The antibody covers a patch of the target that joins two kinds of surface. One part is a loop rich in proline and glycine with acidic residues on it, where much of the exposed hydrogen-bonding capacity belongs to the backbone. The other is made of helix faces, which offer small nonpolar side chains beside charged ones. The heavy chain (HC) sits mainly on the loop and one helical face, and the light chain (LC) covers another helix.

The target is a cysteine peptidase family C39 domain-containing protein from Thermaceae: MKAYRVDLEGLADYFRRGGLPVIGHVTKPQLHFLVIAGIVDPPGDGPAQVLLADPSWGRRIVPIEALVTEKGFSGVILLALPRSAAQMGRVRANQEAELSWALSRLRRLEALGGRWP

The starting antibody, heavy and light variable domains: VH: DVQLQESGPSLVKPSQTLSLTCSVTGDSKTDYGLSWIRKFPGNRLEYMGYVRHFGYPVYNPSLKSRISITRDTSKNQYYLDLNSVTTEDTATYYCANKGMKYWGQGTLVTVSA VL: DIVLTQSPATLSVTPGNSVSLSCRASQSVKDELHWYQQKSHESPRLLIKYAEYLESGIPSRFSGSGSGTDFTLSINSVETEDFGMYFCQQTLGEHRTFGGGTKLEIK

The predicted pose of the binder on its target:
């Protein structure tokens, strides 16, 4: 597992290029780690969204800026590369399912005329 | 509410770069994203691409080699550059938000010698 | 590339009658099909999003249906202000595409 330092633009670019889920270091409400599963573009207006899996708070969709402003993202990410093609396939399939769920939720909000969170 | 307005030259010569500006007024807090669309003579619409406040532009593959969509965050303006134009690029050019609810009035650009 | 084929190209109707406009996709676009109206010398106007959801401010005489590859825009009791061009658009593919349009004109 390797540690990297990224800003939000770098994180967004990583996911848009098909990057795997990463473990992100956050400082709010206290220092802890959470999974950043990926990024989705809302189908309509509004900022790009990130899908989070937090051990304490569960699955969340937040605007990418909120990762800094609300979660205190430090810029540190940890990446563990799958060791086999089978493990890679499972990691990708799970990521795609999580992002599909997130996008479906955002589509429903846009179809109902809601503003993006 | 947000309002969009295209501006730029109405006449461009072949082989030159077509450059347009979309000015956004009203709600500057929301990242609406900004799309460029054009309407050819004969009423055919073509989606050209979009850009968000945060992130990379997304382009129509048929235009990717010669299109650039950019933003100036301090002016709340978006720009379209289309290189190496021909008479086939004559069209009415619109800017619109990504959700395509808000549209500019459109500007006709003629490409002619 | 996802091609949207609209039919008919031109539809003549007497005000008060109802019409249906067709949009067919070359591959499934699921529910990501949207309808626009464009009158002469005006910008396009969003009517229906996600196949069936009426945009706020659009008269209830407009409705949409379909999923996958076959979509319909219906106008009940056409009014004189409804004449103009109608376009479908898909947003499922990486790049968005429009149909060729249907011209709704007075009979």
């Amino acid at each position: 597992m390797k540690a990297y330092r990224v800003d939000l633009e770098g994180l967004a670019d990583y996911f848009r290029r098909g990057g795997l889920p990463v473990i992100g270091h956050v400082t709010k409400p206290q220092l802890h780690f959470l999974v950043i599963a990926g990024i989705v573009d809302p189908p309509g207006d509004g900022p790009a969204q990130v899908l989070l899996a937090d051990p304490s708070w569960g699955r969340r969709i937040v605007p990418i800026e909120a990762l800094v402003t609300e979660k205190g993202f430090s810029g540190v990410i940890l990446l563990a590369l799958p060791r086999s093609a089978a493990q890679m396939g499972r990691v990708r399939a799970n990521q795609e399912a999580e992002l599909s769920w997130a996008l479906s939720r955002l589509r429903r909000l846009e179809a109902l005329g809601g503003r993006w969170p | 509410d947000v309002q969009l307005q295209e501006s730029g030259p109405s006449l461009v010569k072949p082989s030159q770069t077509l450059s347009l500006t979309c000015s956004v007024t009203g709600d500057s807090k929301t990242d609406y994203g900004l799309s460029w669309i054009r309407k050819f003579p004969g009423n055919r619409l073509e989606y050209m691409g979009y850009v968000r406040h945060f992130g990379y532009p997304v382009y129509n593959p048929s235009l990717k080699s010669r299109i650039s969509i950019t933003r100036d965050t301090s002016k709340n303006q978006y720009y379209l550059d289309l290189n190496s134009v021909t008479t086939e690029d004559t069209a009415t050019y619109y800017c619109a938000n990504k959700g395509m609810k808000y549209w500019g009035q459109g500007t006709l650009v003629t490409v002619s010698a | 590339d996802i091609v949207l084929t609209q039919s008919p190209a031109t539809l003549s109707v007497t005000p008060g009658n109802s019409v249906s406009l067709s949009c067919r996709a070359s591959q499934s676009v699921k529910d990501e099909l949207h309808w626009y109206q464009q009158k002469s010398h005006e910008s396009p106007r969003l009517l229906i999003k996600y196949a069936e959801y009426l945009e706020s401010g659009i008269p209830s005489r407009f409705s949409g249906s379909g999923s996958g590859t076959d979509f319909t825009l219906s106008i009940n009791s056409v009014e004189t202000e409804d004449f103009g061009m109608y376009f479908c658009q898909q947003t499922l593919g990486e790049h968005r595409t429009f149909g060729g349009g249907t011209k709704l004109e007075i009979k």

Residues are numbered sequentially along each chain. Structures and effects alike are computed, not measured: each effect comes from comparing a structure prediction model's interface scores for two designs.

In the starting model, HC Arg52 forms a salt bridge with target Asp41, HC Phe54 packs against Leu8, Glu9 and Ile64, and the third HC loop follows target residues 42 to 45. On the light chain, Glu32 pairs with target Arg107, while Tyr50 and Tyr53 lie against the helix around Ala111. This design is the first current lead.

## Trial 1: HC K98S and LC G93S

This mutant shortens a lysine in the third HC loop and adds a small hydroxyl in the third LC loop. Predicted binding is weaker, so the current lead stays. Lys98 hydrogen-bonds through its side chain to the backbone of target Pro42, and its own backbone bonds to Asp45; LC Gly93 has no steady contact. The mutant's pose is too uncertain to show new contacts. Serine is shorter and uncharged, so it probably cannot replace lysine's reach, though the two swaps are not separated.

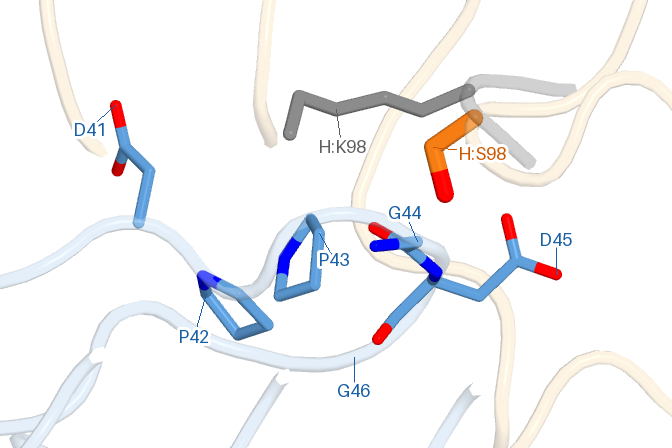
HC K98S laid onto the earlier design's pose, with the old side chain in gray, the new one in orange and target residues Asp41 to Gly46 in blue. The close-ups each come from a single predicted structure, whose polar contacts are dashed; a bond that most other predictions lack is treated as absent in the text.

## Trial 2: HC D27Q, HC R52Y and LC L92F

Here a charge is removed from the first HC loop, tyrosine replaces arginine in the second, and a leucine in the third LC loop becomes phenylalanine. The combination is predicted to weaken binding and is set aside. Arg52 is the busiest of the three: it pairs with target Asp41 and bonds to the backbone of Gly46, although it also sits near the like-charged Arg16. Asp27 makes no steady contact and Leu92 only grazes Arg107. Tyrosine cannot form the salt bridge to Asp41, a likely part of the loss, but the new placement is too unsure to confirm it.

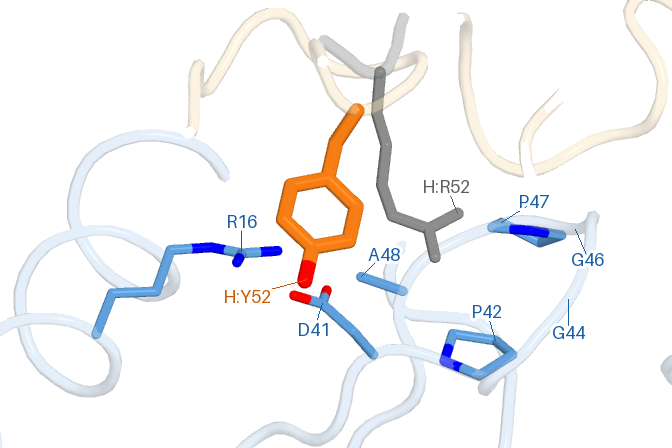
HC R52Y laid onto the earlier design's pose, near target residues Arg16, Asp41 and Gly46.

## Trial 3: HC N97A and LC Y50H

One swap trims an asparagine in the third HC loop to alanine; the other turns a tyrosine in the second LC loop into histidine. The pair is predicted to destabilize the complex, and the current lead is unchanged. Asn97 hydrogen-bonds to target Asp45. Tyr50 packs against Pro43, Arg107, Glu110 and Ala111 and also bonds to Glu110. Alanine has no polar group to offer Asp45, and histidine is smaller than tyrosine, so both sites plausibly lose something. The model gives no dependable new contacts to divide the blame.

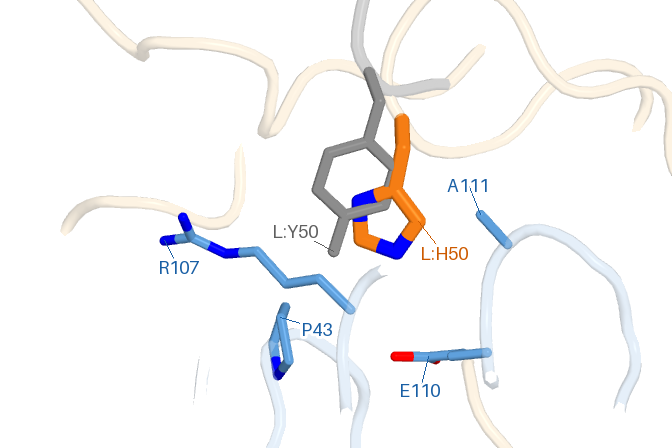
LC Y50H beside target residues Pro43, Arg107, Glu110 and Ala111.

## Trial 4: HC R52T and HC N97R

Both swaps are on the heavy chain: threonine for arginine in the second loop, arginine for asparagine in the third. The mutant is predicted to be deleterious, and the current lead holds. Position 52 gives up the charge that pairs with target Asp41, while position 97 gains one near Asp45. An acidic neighbor might seem to welcome Arg97, but the longer side chain may not fit where asparagine does. With no trustworthy pose, that remains a guess.

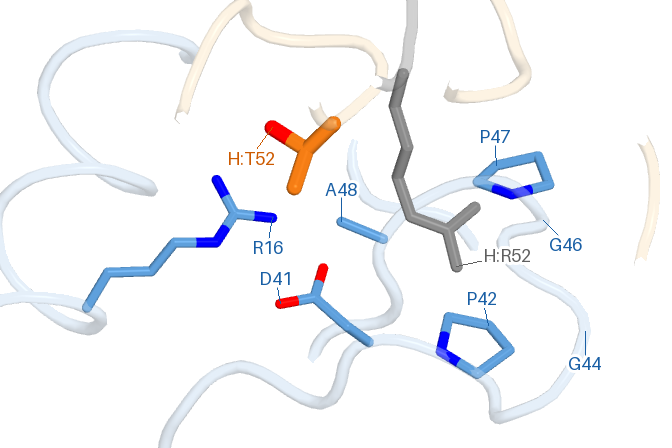
HC R52T near target residues Arg16, Asp41 and Gly46.

## Trial 5: HC R52Y and HC N97R

Arginine again replaces Asn97, this time with tyrosine at position 52. Predicted binding is weaker than the current lead's, which therefore remains. The contacts at stake are the same: Arg52 with target Asp41 and the Gly46 backbone, and Asn97 with Asp45. Tyrosine is larger than threonine but equally uncharged, so losing the charge opposite Asp41 is a reasonable common explanation. Because N97R is present in both mutants, it could also be responsible, and no clear pose settles the matter.

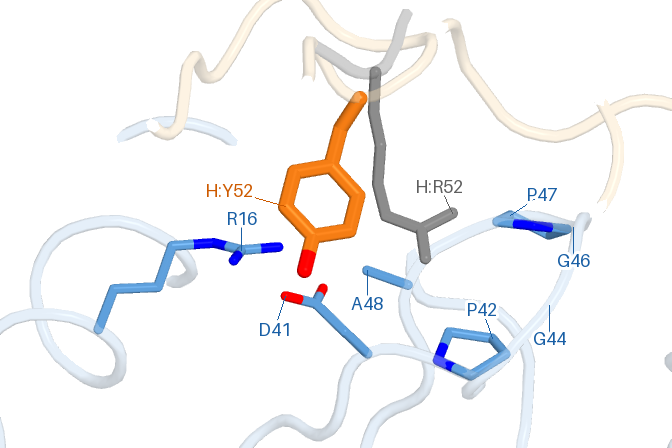
HC R52Y laid onto the earlier design's pose, with target residues Arg16, Asp41, Pro42 and Gly46 among those drawn.

## Trial 6: LC Y50K and LC Y53D

Two tyrosines of the second LC loop become charged residues, one basic and one acidic. This is predicted to weaken binding, and the mutant is not carried forward. Tyr50 packs over target Pro43, Arg107, Glu110 and Ala111, and Tyr53 rests on Ala111. Together the swaps remove two aromatic rings from the helix, and Asp53 would put a charge beside nonpolar Ala111, which probably suits it poorly. The new contacts cannot be read with confidence.

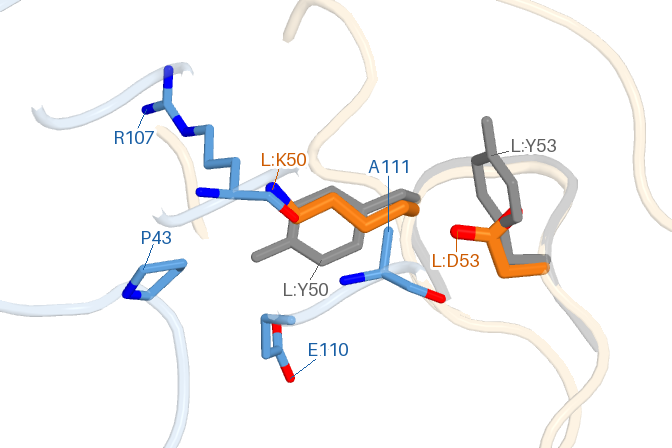
LC Y50K and Y53D laid onto the earlier design's pose, beside target residues Pro43, Arg107, Glu110 and Ala111.

## Trial 7: HC Y56M and HC G99F

Methionine replaces a tyrosine at the end of the second HC loop, and phenylalanine replaces a glycine in the third. The mutant is predicted to destabilize the complex, leaving the current lead in place. Tyr56 packs on and hydrogen-bonds to target Asp13, and methionine has no hydroxyl to keep that bond. Gly99 bonds to Asp45 through its backbone; a bulky ring there may crowd the close approach. The uncertain pose does not show which swap matters more.

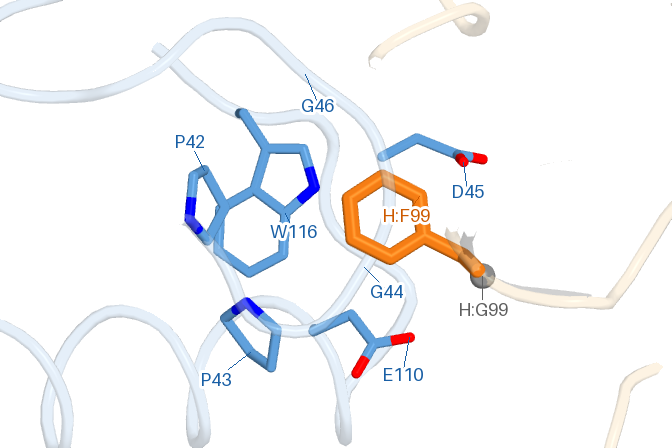
HC G99F laid onto the earlier design's pose, with target residues Pro42 to Gly46, Glu110 and Trp116.

## Trial 8: HC F54W and LC Y50H

A phenylalanine in the second HC loop grows to tryptophan, again alongside histidine at LC position 50. Predicted binding is weaker, and the current lead survives. Phe54 packs on target Leu8, Glu9 and Ile64, where a larger ring may not fit. LC Y50H also accompanied a loss in Trial 3, so it may contribute here too. No reliable new pose separates them.

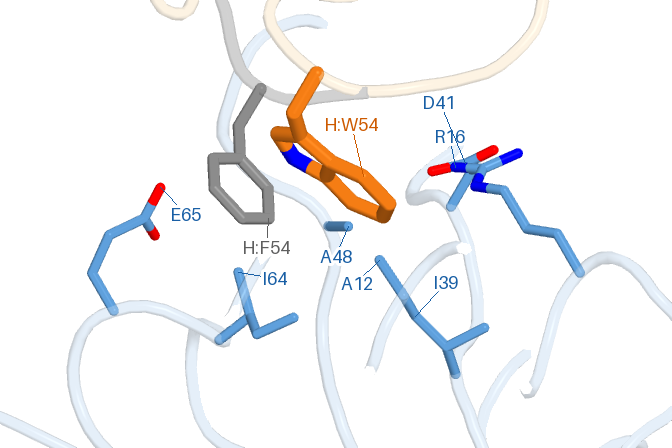
HC F54W near target residues Ala12, Arg16, Ile64 and Glu65.

## Trial 9: HC Y32L and LC E32I

Each chain changes in its first loop: tyrosine to leucine on the heavy chain, glutamate to isoleucine on the light. This mutant is predicted to strengthen binding and becomes the current lead. Leu32 still packs on target Asp45. Ile32 gives up the salt bridge to Arg107 but packs on both Arg107 and Pro43, and HC Lys98 gains a bond to the Gly44 backbone. Nonpolar packing may repay the lost ion pair, though the pair of swaps is tested only together.

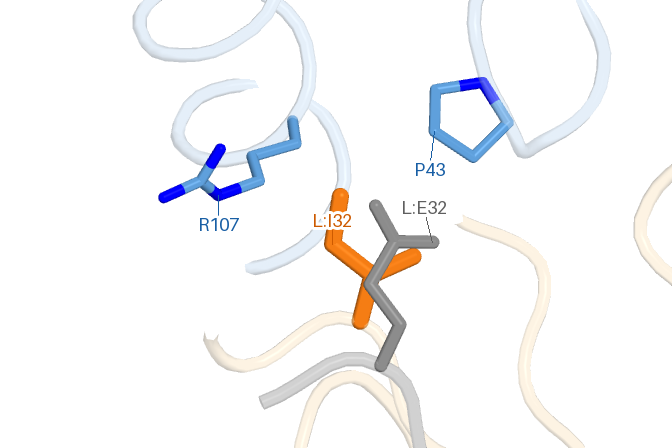
LC E32I beside target residues Pro43 and Arg107.

## Trial 10: HC T30S and LC L92Y

From this new lead, a threonine in the first HC loop becomes serine and Leu92 in the third LC loop becomes tyrosine. The change is predicted to be deleterious and is dropped. Ser30 makes only slight contact with target Asp45, while Tyr92 loses leucine's slight touch on Leu103. The larger differences lie elsewhere: HC Tyr50 loses its bond to Asp41, HC Lys98 loses its salt bridge there, and HC Arg52 again sits near Arg16. Weaker engagement of Asp41 fits the result, but how these swaps cause it is unclear.

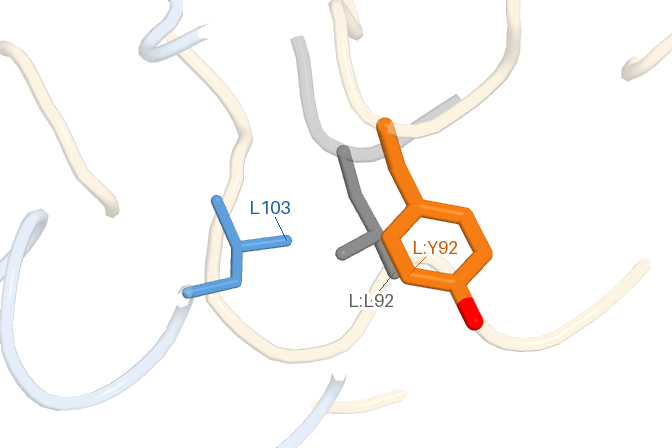
LC L92Y near target residue Leu103.

## Trial 11: HC Y56W, HC K98R and LC D31G

This mutant enlarges an aromatic residue in the second HC loop, exchanges one basic residue for another in the third, and removes an acidic side chain from the first LC loop. Predicted binding is much weaker, so the current lead stands. In that lead, Tyr56 packs on target Arg16, Lys98 pairs with Asp41, and LC Asp31 pairs with Arg107. Glycine cannot keep that last ion pair, which may be part of the large drop. The three swaps remain entangled, with no sound pose to compare.

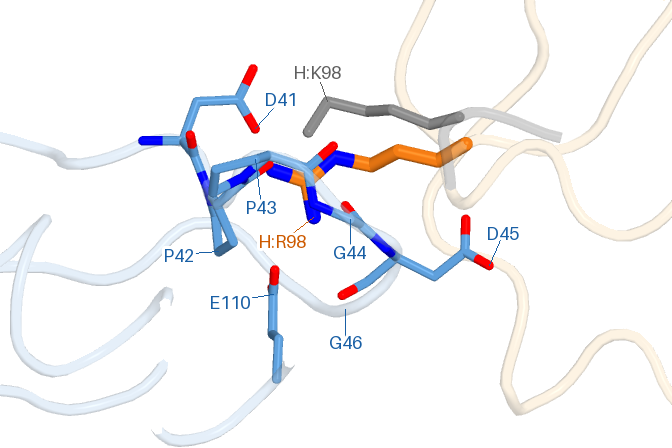
HC K98R laid onto the earlier design's pose, with target residues Asp41 to Gly46 and Glu110.

## Trial 12: HC K98R and LC Y53F

K98R returns, now with a swap that removes the hydroxyl from LC Tyr53. The complex is predicted to be more stable, and this mutant is the new current lead. Arg98 loses lysine's salt bridge to target Asp41 but keeps its bond to the Pro42 backbone, packs on Pro43 and Gly44, and keeps its own backbone bond to Asp45. Phe53 still packs on Ala111. Arginine's larger side chain may favor the added packing, and a less polar ring may suit Ala111; the trial cannot weigh one against the other. It does show that K98R is tolerated in this setting.

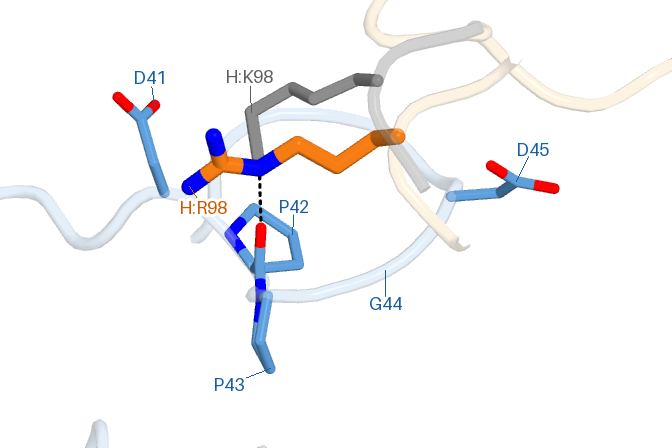
HC K98R near target residues Asp41 to Asp45.

## Trial 13: HC L32Y and LC F53Y

Both positions return to the tyrosines of the starting design. The reversal is predicted to weaken binding greatly, and the current lead is kept. HC Tyr32 moves its packing from target Asp45 to Gly46 and Pro47. LC Tyr53 still packs on Ala111, but LC Thr91 loses its backbone bond to Arg107. Restoring a polar hydroxyl beside Ala111 may cost something, yet the contacts do not explain so large a fall.

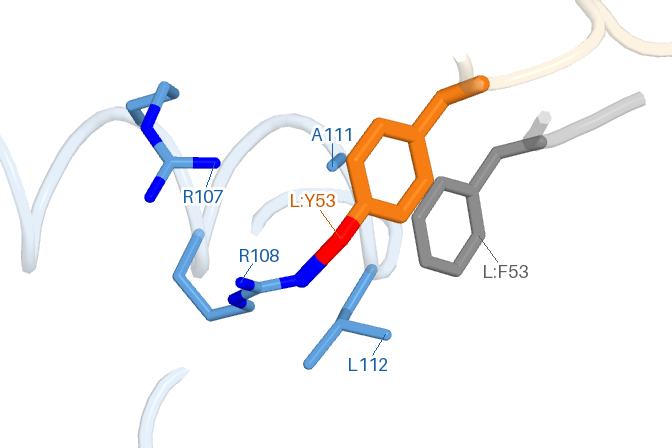
LC F53Y beside target residues Arg107, Arg108, Ala111 and Leu112.

## Trial 14: HC D31N and LC I32D

Asparagine replaces an aspartate in the first HC loop, and an acidic residue returns to LC position 32. Predicted binding is far weaker, and the mutant is discarded. LC Asp32 does gain a salt bridge to target Arg107. Meanwhile the backbone bonds from LC Thr91 and Leu92 to Arg107 disappear, as does the one between HC residue 31 and Gly46. A new ion pair evidently does not guarantee a better predicted interface; the charge may cost more here than the pairing returns, though D31N could share the blame.

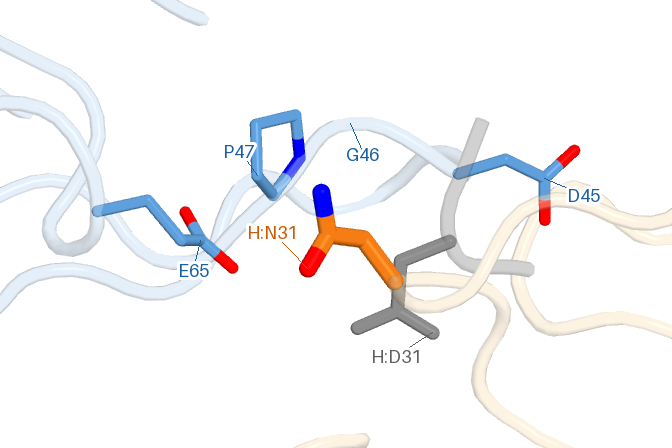
HC D31N near target residues Asp45, Gly46, Pro47 and Glu65.

## Trial 15: HC K29N, HC L32Y and LC F53Y

The two tyrosines of Trial 13 reappear, joined by asparagine for lysine in the first HC loop. The trio is predicted to destabilize the complex severely, and the current lead remains. Position 29 has no steady target contact before or after. HC Tyr32 again packs on Gly46 and Pro47, and LC Thr91 again loses its backbone bond to Arg107. LC Asp31 regains a salt bridge to Arg107 without rescuing the design. K29N evidently does not offset the tyrosine pair, but the contacts leave the size of the loss unexplained.

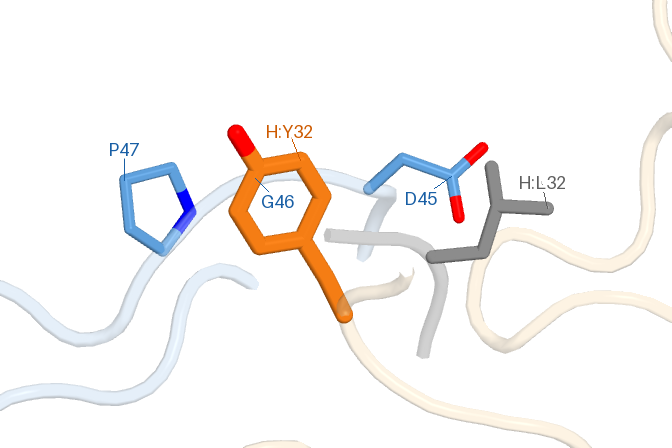
HC L32Y near target residues Asp45, Gly46 and Pro47.

## Trial 16: HC L32Y, HC H53E and LC T91I

Tyrosine at HC position 32 is tried without F53Y, together with glutamate for histidine in the second HC loop and isoleucine for threonine in the third LC loop. This mutant is predicted to strengthen binding, and it takes over as the current lead. His53 has no steady contact, whereas Glu53 forms a salt bridge with target Arg16 and bonds to the Ala48 backbone; its own backbone bonds to Arg16. Opposite charges make this a plausible source of the gain. Tyr32 packs on Gly46 and Pro47, while Ile91 gives up a backbone bond to Arg107. The swaps are not isolated, but L32Y is clearly not harmful in every setting.

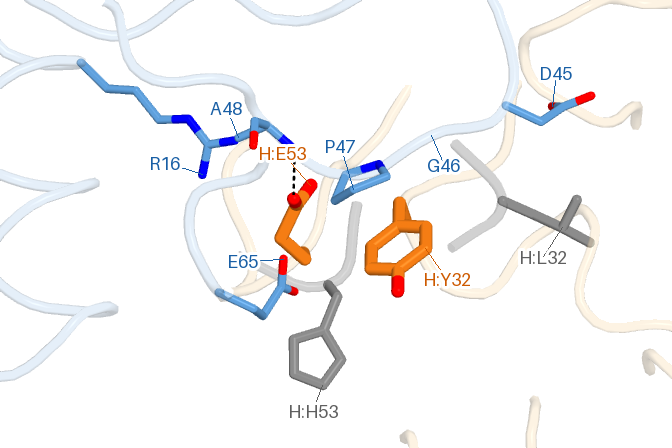
HC H53E and L32Y near target residues Arg16, Asp45 to Ala48 and Glu65.

## Trial 17: HC K29N and LC L92Y

Two earlier swaps meet in one mutant: asparagine in the first HC loop and tyrosine in the third LC loop. Together they are predicted to be strongly deleterious, and the current lead is retained. Position 29 only brushes target Asp45 either way. Leu92 has a backbone bond to Arg107 that Tyr92 loses, and HC Arg52 loses its bond to the Gly46 backbone. The bulkier tyrosine may disturb the LC loop, though K29N is not ruled out.

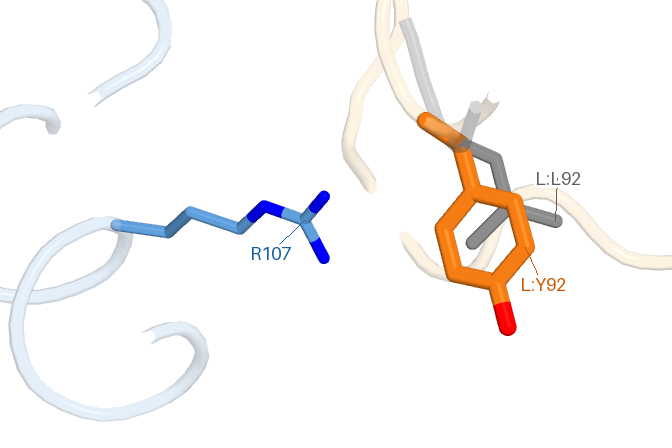
LC L92Y beside target residue Arg107.

## The final design

The best design overall is the mutant from Trial 16. Compared with the start, it carries HC H53E and K98R, and LC E32I, Y53F and T91I; HC position 32 is tyrosine again. Its predicted binding is far stronger than the starting design's, with moderate confidence in the modelled interface.

The final antibody, heavy and light variable domains: VH: DVQLQESGPSLVKPSQTLSLTCSVTGDSKTDYGLSWIRKFPGNRLEYMGYVREFGYPVYNPSLKSRISITRDTSKNQYYLDLNSVTTEDTATYYCANRGMKYWGQGTLVTVSA VL: DIVLTQSPATLSVTPGNSVSLSCRASQSVKDILHWYQQKSHESPRLLIKYAEFLESGIPSRFSGSGSGTDFTLSINSVETEDFGMYFCQQILGEHRTFGGGTKLEIK

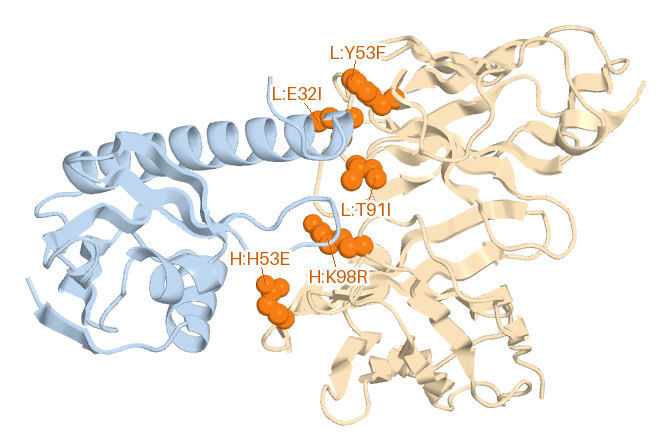
The whole final complex, with the target in pale blue, the binder in pale orange and the side chains that differ from the start as orange spheres.

## What this target wants from a binder

The predictions favor a heavy chain that answers the target's charges. Arginine at HC 52 faces Asp41, and every mutant that replaces it is predicted to be worse, always with other swaps present. Glutamate at HC 53 suits Arg16. Phenylalanine at HC 54 fills the nonpolar patch near Leu8, where the single test of tryptophan fares worse.

In the third HC loop, the predictions favor asparagine at 97, a long basic residue at 98 and glycine at 99, which together follow target residues 42 to 45. Arginine at 98 appears in one strong loss and one gain, so its value depends on its companions.

On the light chain, tyrosine at 50 and phenylalanine at 53 suit the helix around Ala111, and a nonpolar residue at 32 packs on Arg107. Acidic residues at 32 can pair with Arg107, yet both comparisons favor isoleucine. Leucine at 92 looks preferable to an aromatic residue, again only from combined swaps.

What to avoid, on these predictions, is losing the charge at HC 52, placing charges at LC 50 and 53, or judging a swap by one new salt bridge. HC 32 accepts leucine or tyrosine depending on its partners, so it is best tested alone.